How does a binder hold on to a surface made largely of small and medium nonpolar side chains, with charges scattered among them? It has to cover the greasy patches closely without crowding them or stranding a charge away from water. The target here is a DNA helicase DnaB-like N-terminal domain-containing protein from Gordonia, and the binder is a nanobody. All structures and binding outcomes below are computed, and none has been measured.

Target sequence: MSATLTVSLLAATFDASPGMIVSALTLVTPEDVRLLDAPTAECLDMVLAMAKNGDQPAPVLLNAELMRHGLYSGHRGELVKNRVLDAVTTAVPGVRVFEYASAVLAEVVRARMISAADAIAERARDGAEADAWQTFIREGAAVRMLWERLCAARGVAA

Starting nanobody: QVQLVESGGGLVQAGGSLRLSCAASGFTFAASVMAWYRQAPGKQRELVAAILTDTLMGYADFVKGRFTISRGNAKNTVYLQMNSLSVEDTAVYYCATVTFRPGRRAERYWGQGTQVTVSS

In silico complex, binder last:
Amino acid sequence: MSATLTVSLLAATFDASPGMIVSALTLVTPEDVRLLDAPTAECLDMVLAMAKNGDQPAPVLLNAELMRHGLYSGHRGELVKNRVLDAVTTAVPGVRVFEYASAVLAEVVRARMISAADAIAERARDGAEADAWQTFIREGAAVRMLWERLCAARGVAA
Amino acid sequence: QVQLVESGGGLVQAGGSLRLSCAASGFTFAASVMAWYRQAPGKQRELVAAILTDTLMGYADFVKGRFTISRGNAKNTVYLQMNSLSVEDTAVYYCATVTFRPGRRAERYWGQGTQVTVSS
């Protein structure tokens, strides 16, 4: 069974050091991941919080923290449970956590480009001229910032 | 060394039940996910159920409430209770785990499998 890139990133954090986790989740933040996969982003929020506190987010410890914070409740909580189960059944070495962070960031850039293009087109079609221009500028700046982070992750010039 | 040994398979009539067991050794059982997979002839191996804790387990959609995964940490054993079996459940069932060790590659391990055959 193939895991998604976001779930594979989560799986990689289980045996990465807290320092590596903080670095990888600074490169691609849980908020970035939320654009693609909100339940996995919820797990990564907790993983990051644990890593910042110097704690290793081993699967059973992550499970305990998610339960303690009530994150398994309701329909959304069932999706979070499923992401944890998917990740723990995925064998991804922690030494590859930056590789997966970079791959997820690339998918975030692509998704953001598509959403930016849609927003620009909608505003250009129906919006006031000044609003359309401001949308173009704002959306372009947001995409550029993500692009620059991806280039830095790959060790290349933007 | 990691060892996973399945037992409890066999021949059963449709509508019947079987209980599979998997004895585990060579790793920290209580901290590791345990899972059951199955592989029917000509098909890819597919996840049936997985368990991390007594309160966190999941099942493939085709299970439809018929199977229950559980673990006995004192006995280092994972179980699969299979009820309301049908011909489509005929497969080799495998016990599996993924180990996580600091500074080491995460590794997936498989048992040898146990045959489950459901006759109509």

The target's helices present F14, P59, V60, V84, L85 and V88, along with charged D15 and K81, and a loop adds T90 through P93. Numbering is sequential along each chain, with no antibody scheme. Residues belong to the nanobody unless assigned to the target, and each mutant is compared with the parent, the best design so far.

Q: G58 in CDR2 only grazes target L85. What does G58→I do?

A: Predicted binding is much weaker, and the mutant cannot be placed reliably on the target. A branched side chain may not fit where glycine sat.

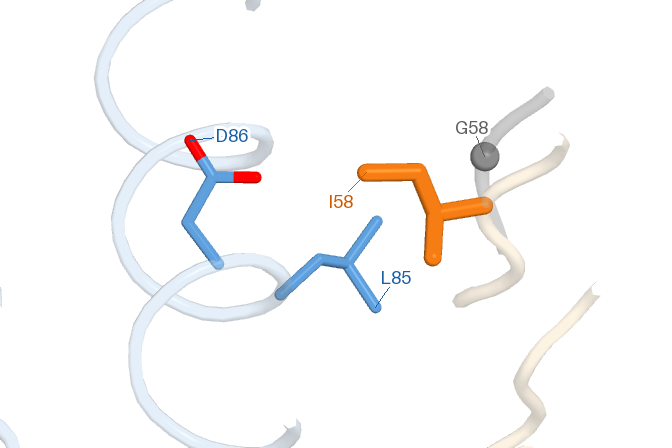
G58→I near target L85 and D86, with the old residue in gray, the new in orange and the target's residues in blue. In every panel, a dashed line is a polar contact in that particular model; some don't hold up in repeat predictions, and the text doesn't count them.

Q: What about G58→E, again beside target L85, together with R104→Q at a CDR3 residue that brushes target D15?

A: The pair ranks worse. E58 rests against target L85 but lies near the negative target D86, while Q104 still brushes target D15. Framework L47 loses target M1, and L56 loses target N63 and V84. Charge repulsion is a plausible cause, though neither substitution is tested alone.

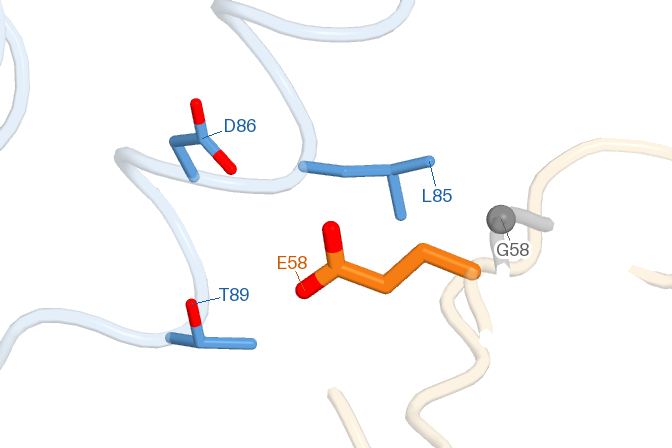
G58→E with target L85, D86 and T89.

Q: A106 in CDR3 sits against target A91. How does A106→F fare?

A: It is computed to be unfavorable. No dependable binding geometry emerges, so it is only an inference that the ring is too large for the space alanine occupies.

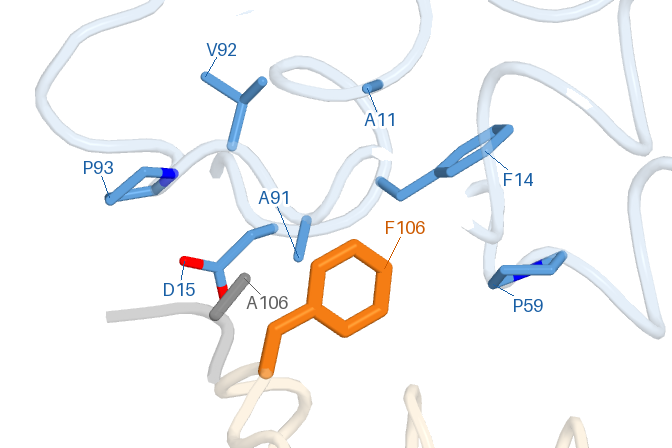
A106→F amid target F14, D15, A91 and P93.

Q: L56 in CDR2 contacts target N63, K81, V84 and L85, and G58 just reaches target L85. What follows from L56→K with G58→D?

A: Computed binding goes down sharply, leaving no trustworthy model of the complex. Lysine would bring positive charge toward target K81, and aspartate negative charge toward target D86. Either could be responsible.

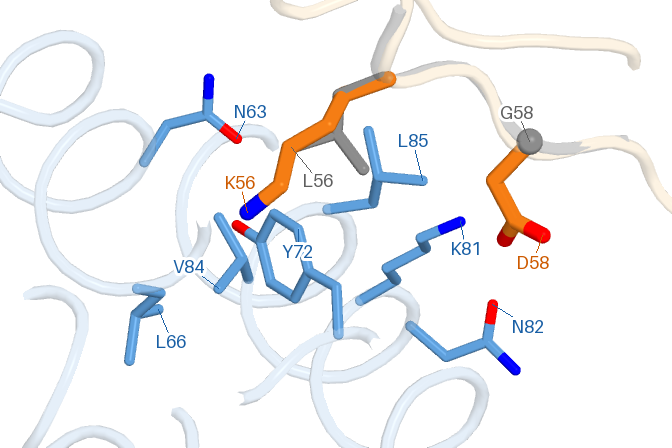
L56→K and G58→D laid onto the parent's pose, near target N63, K81, V84 and L85.

Q: L52 in CDR2 lies on target P59 and V60, and R105 in CDR3 on target P93. What happens with L52→I plus R105→M?

A: This mutant ranks far worse, and its placement is uncertain. Isoleucine branches closer to the backbone than leucine and might fit the helix poorly, but its effect cannot be separated from methionine's.

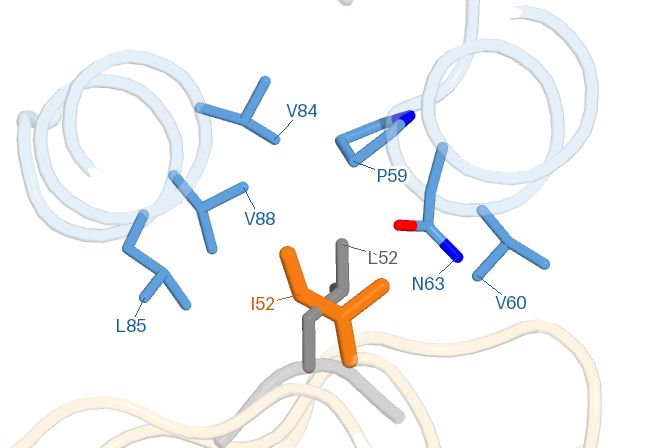
L52→I facing target P59, V60 and V88.

Q: Suppose R105, which contacts target P93, changes alone. What does R105→N do?

A: It is predicted to stabilize the complex greatly, and this mutant becomes the parent. N105 keeps the contact with target P93, while L56 loses target N63. The contacts do not explain so large a gain; shedding a long, flexible, charged side chain may be what helps.

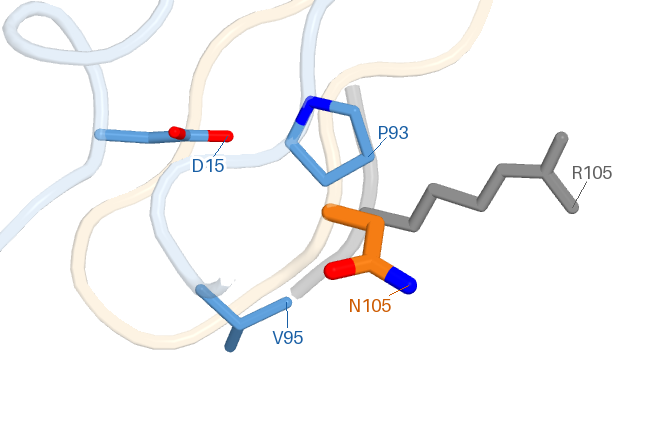
R105→N with target D15, P93 and V95.

Q: L56 now touches target K81, V84 and L85, and Y59 in CDR2 skims target M1. How does L56→M with Y59→M compare?

A: Predicted binding is weaker. M56 keeps leucine's partners and adds target N63 and Y72, but M59 makes no lasting contact and F100 loses target D15. Methionine's flexibility or the missing tyrosine ring could outweigh the wider reach.

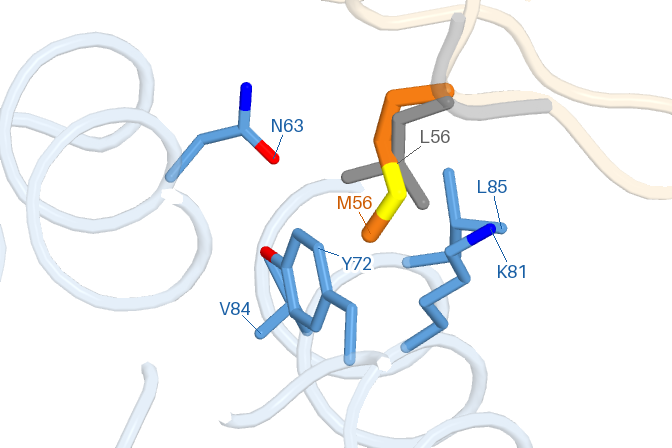
L56→M with target N63, Y72, K81, V84 and L85.

Q: P102 in CDR3 rests on target Q56, and the nanobody's L56 on target K81, V84 and L85. What comes of L56→Q with P102→Q?

A: The pair is computed to be highly unfavorable, with no reliable bound arrangement. A polar amide may suit the nonpolar helix surface poorly, and removing proline may loosen CDR3.

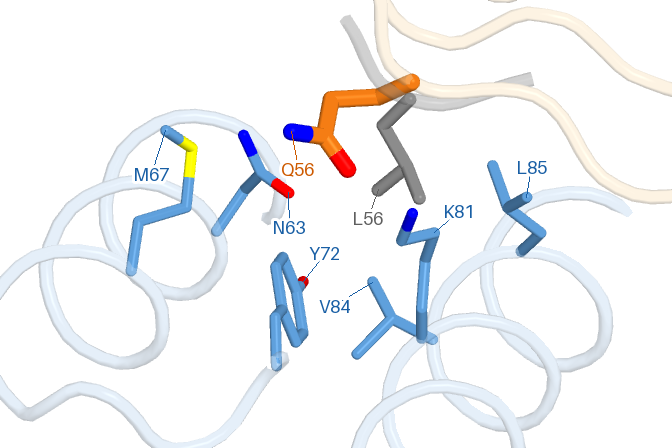
L56→Q near target K81, V84 and L85.

Q: Neither T28 in CDR1 nor T99 in CDR3 touches the target consistently. What do T28→D and T99→L do together?

A: Computed binding goes up, and both substitutions are carried forward. Neither new residue makes steady contact, so the cause is unclear. An effect on loop shape or overall charge is possible, and neither substitution can take the credit alone.

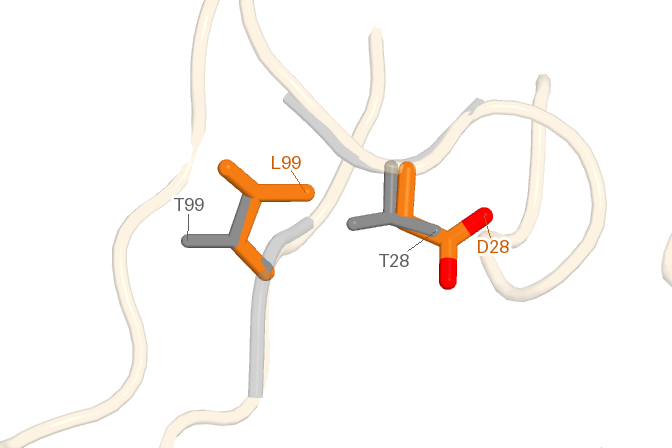
T28→D and T99→L, with no target residue close enough to draw.

Q: L52 covers target P59 and V60. What is the effect of L52→W?

A: It is predicted to destabilize the complex severely, and no convincing pose is found. The bulky indole probably overfills a space that accommodates leucine.

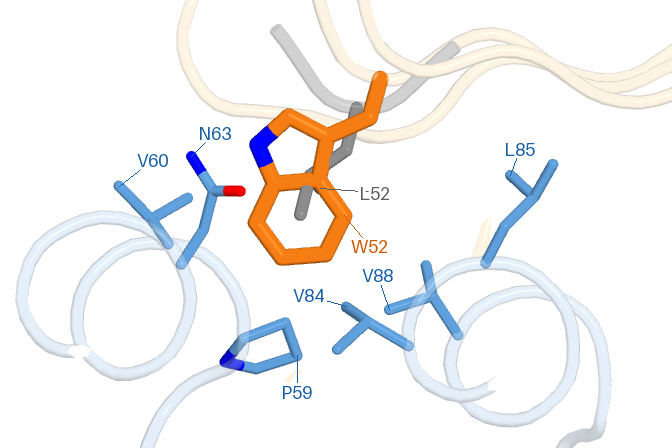
L52→W with target P59, V60, N63 and V88.

Q: E107 in CDR3 has no regular partner on the target. How does E107→R fare?

A: Predicted binding is stronger, making this the new parent. R107 itself only grazes target A91, but the R101 backbone gains a hydrogen bond to target D15, and P102 and A106 now pack against that aspartate too. Reversing the charge may let CDR3 settle closer to the acidic side chain.

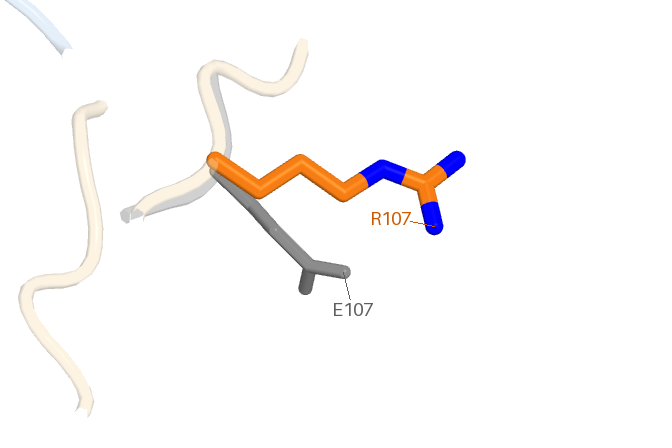
E107→R, with no target residue near enough to be shown.

Q: F100 in CDR3 nestles among target F14, D15, P59 and V88. What does F100→Y change?

A: The mutant ranks worse. Y100 retains target F14, P59 and V88 and hydrogen bonds to the backbone of target A87, V88 and T90, but both it and P102 lose target D15. The new bonds may not repay the cost of removing a hydroxyl from water.

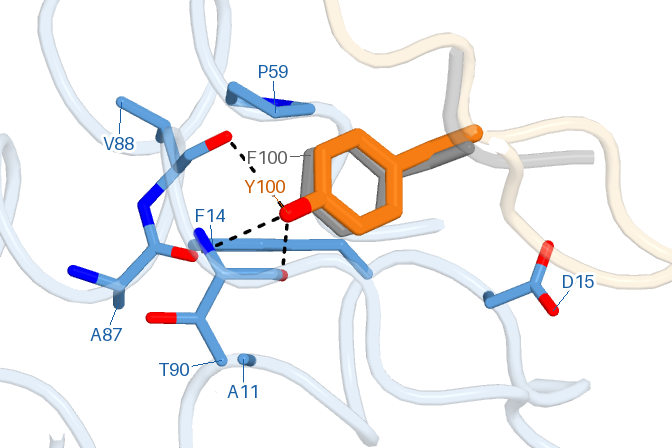
F100→Y among target F14, D15, P59, A87, V88 and T90.

Q: V98 in CDR3 meets target T89 and A91. What about V98→W?

A: Computed binding goes down steeply. W98 contacts target T90 and A91, and L52 and L56 pick up target N63, while P102 loses target D15 and A106 loses target A91. This pattern suggests that the large ring pushes CDR3 out of position.

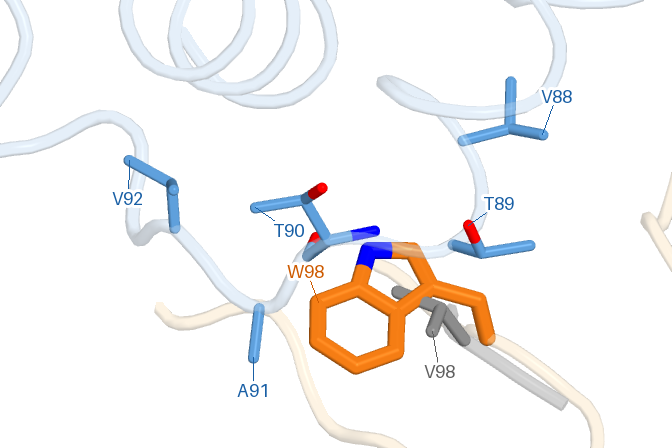
V98→W beside target T89, T90 and A91.

Q: L56 lies along target K81, V84 and L85. How does L56→W compare?

A: It ranks far worse. W56 keeps target K81 and reaches target N63 and Y72, but gives up target V84 and L85. Elsewhere, L52 gains target N63 and R108 loses target A91. The ring seems unable to sit on the nonpolar patch that leucine covers.

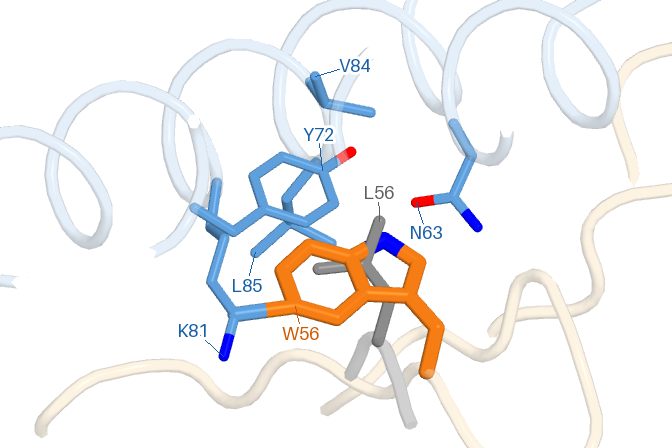
L56→W with target N63, Y72, K81, V84 and L85.

Q: R108 in CDR3 hydrogen bonds to the backbone of target T89 and leans on target A91. What does R108→E do?

A: Predicted binding is about the same, and the parent is kept. E108 loses the hydrogen bond and only brushes target A91, which suggests that arginine's contacts contribute little on balance.

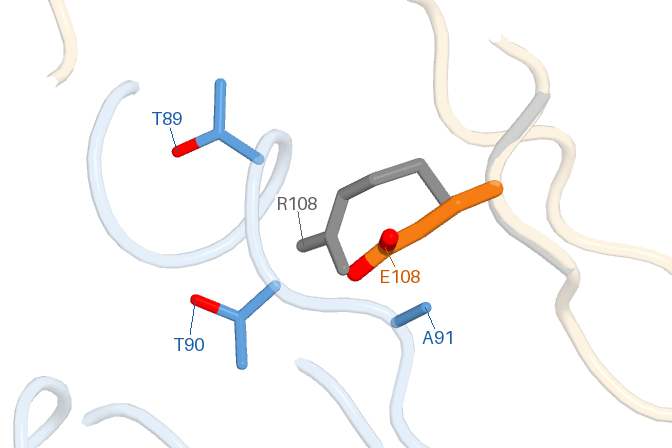
R108→E near target T89, T90 and A91.

Q: N105 sits against target P93. What happens with N105→G?

A: The mutant ranks roughly level with the parent, so asparagine stays. G105 leaves target P93 and lightly touches target D15. The earlier gain here therefore probably owes more to removing arginine than to any contact asparagine makes.

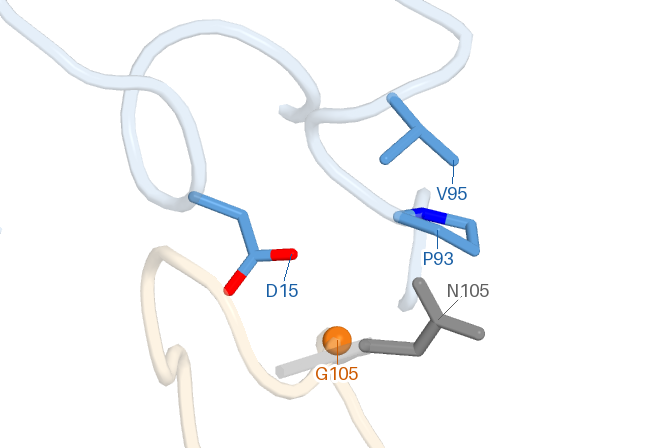
N105→G with target D15, P93 and V95.

Q: G58 makes only glancing contact with target L85. How does G58→V fare?

A: It is computed to be unfavorable. V58 packs against target L85, but L56 loses target V84 and R108 loses target A91. Every mutant with a side chain here ranks worse, suggesting that the position needs glycine's small size or backbone freedom.

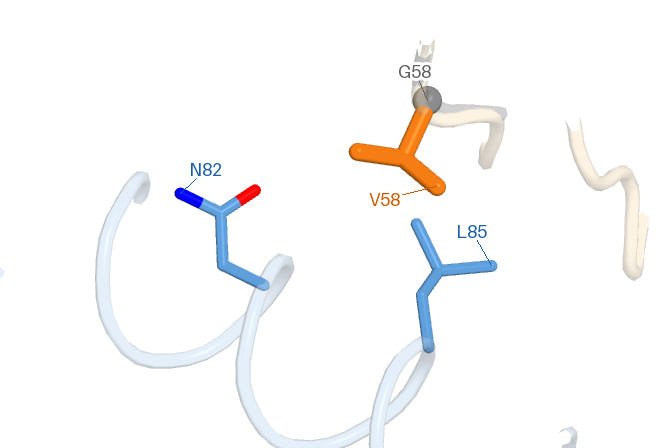
G58→V beside target N82 and L85.

Q: R101 in CDR3 hydrogen bonds to target D15 through its own backbone. What does R101→H do?

A: Predicted binding is weaker. H101 keeps the backbone bond, so the contacts give no explanation. Arginine's positive charge may provide a longer-range attraction to target D15 that mostly neutral histidine lacks.

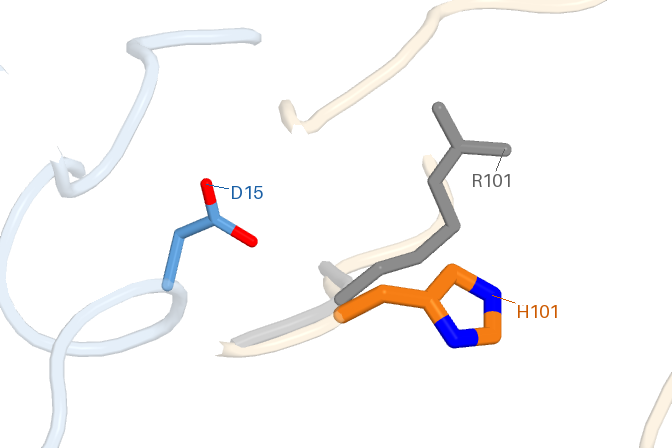
R101→H next to target D15.

The best design overall carries T28→D, T99→L, R105→N and E107→R, and its predicted binding is much stronger than that of the starting nanobody.

Final sequence: QVQLVESGGGLVQAGGSLRLSCAASGFDFAASVMAWYRQAPGKQRELVAAILTDTLMGYADFVKGRFTISRGNAKNTVYLQMNSLSVEDTAVYYCATVLFRPGRNARRYWGQGTQVTVSS

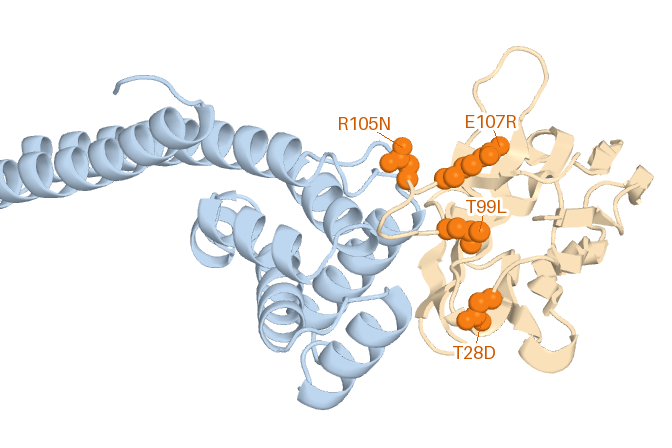
The whole final complex, with the target in pale blue, the nanobody in pale orange and side chains that differ from the start as orange spheres.

In this confidently modelled interface, the predictions favor nonpolar side chains of closely matched size. L52 covers target P59 and V60, L56 covers target K81, V84 and L85, and V98 meets target T89 and A91. F100 fits among target F14, D15, P59 and V88, where phenylalanine is preferred to tyrosine. V33 in CDR1 also contacts target V88, though it is never varied.

The predictions also favor a CDR3 that lies against target D15, with backbone hydrogen bonds from R101 and A106 and packing from P102 and A106. Arginine is preferred at 101 and 107, whereas 105 does better with compact asparagine or glycine, and 108 tolerates either charge. D28 and L99 are favorable as a pair, without steady target contact.

The changes to avoid, on these predictions, are tryptophan at 52, 56 or 98, a large ring at 106, and replacement of glycine at 58. Polar or charged residues at 56 also look risky, although they are tested only alongside other substitutions.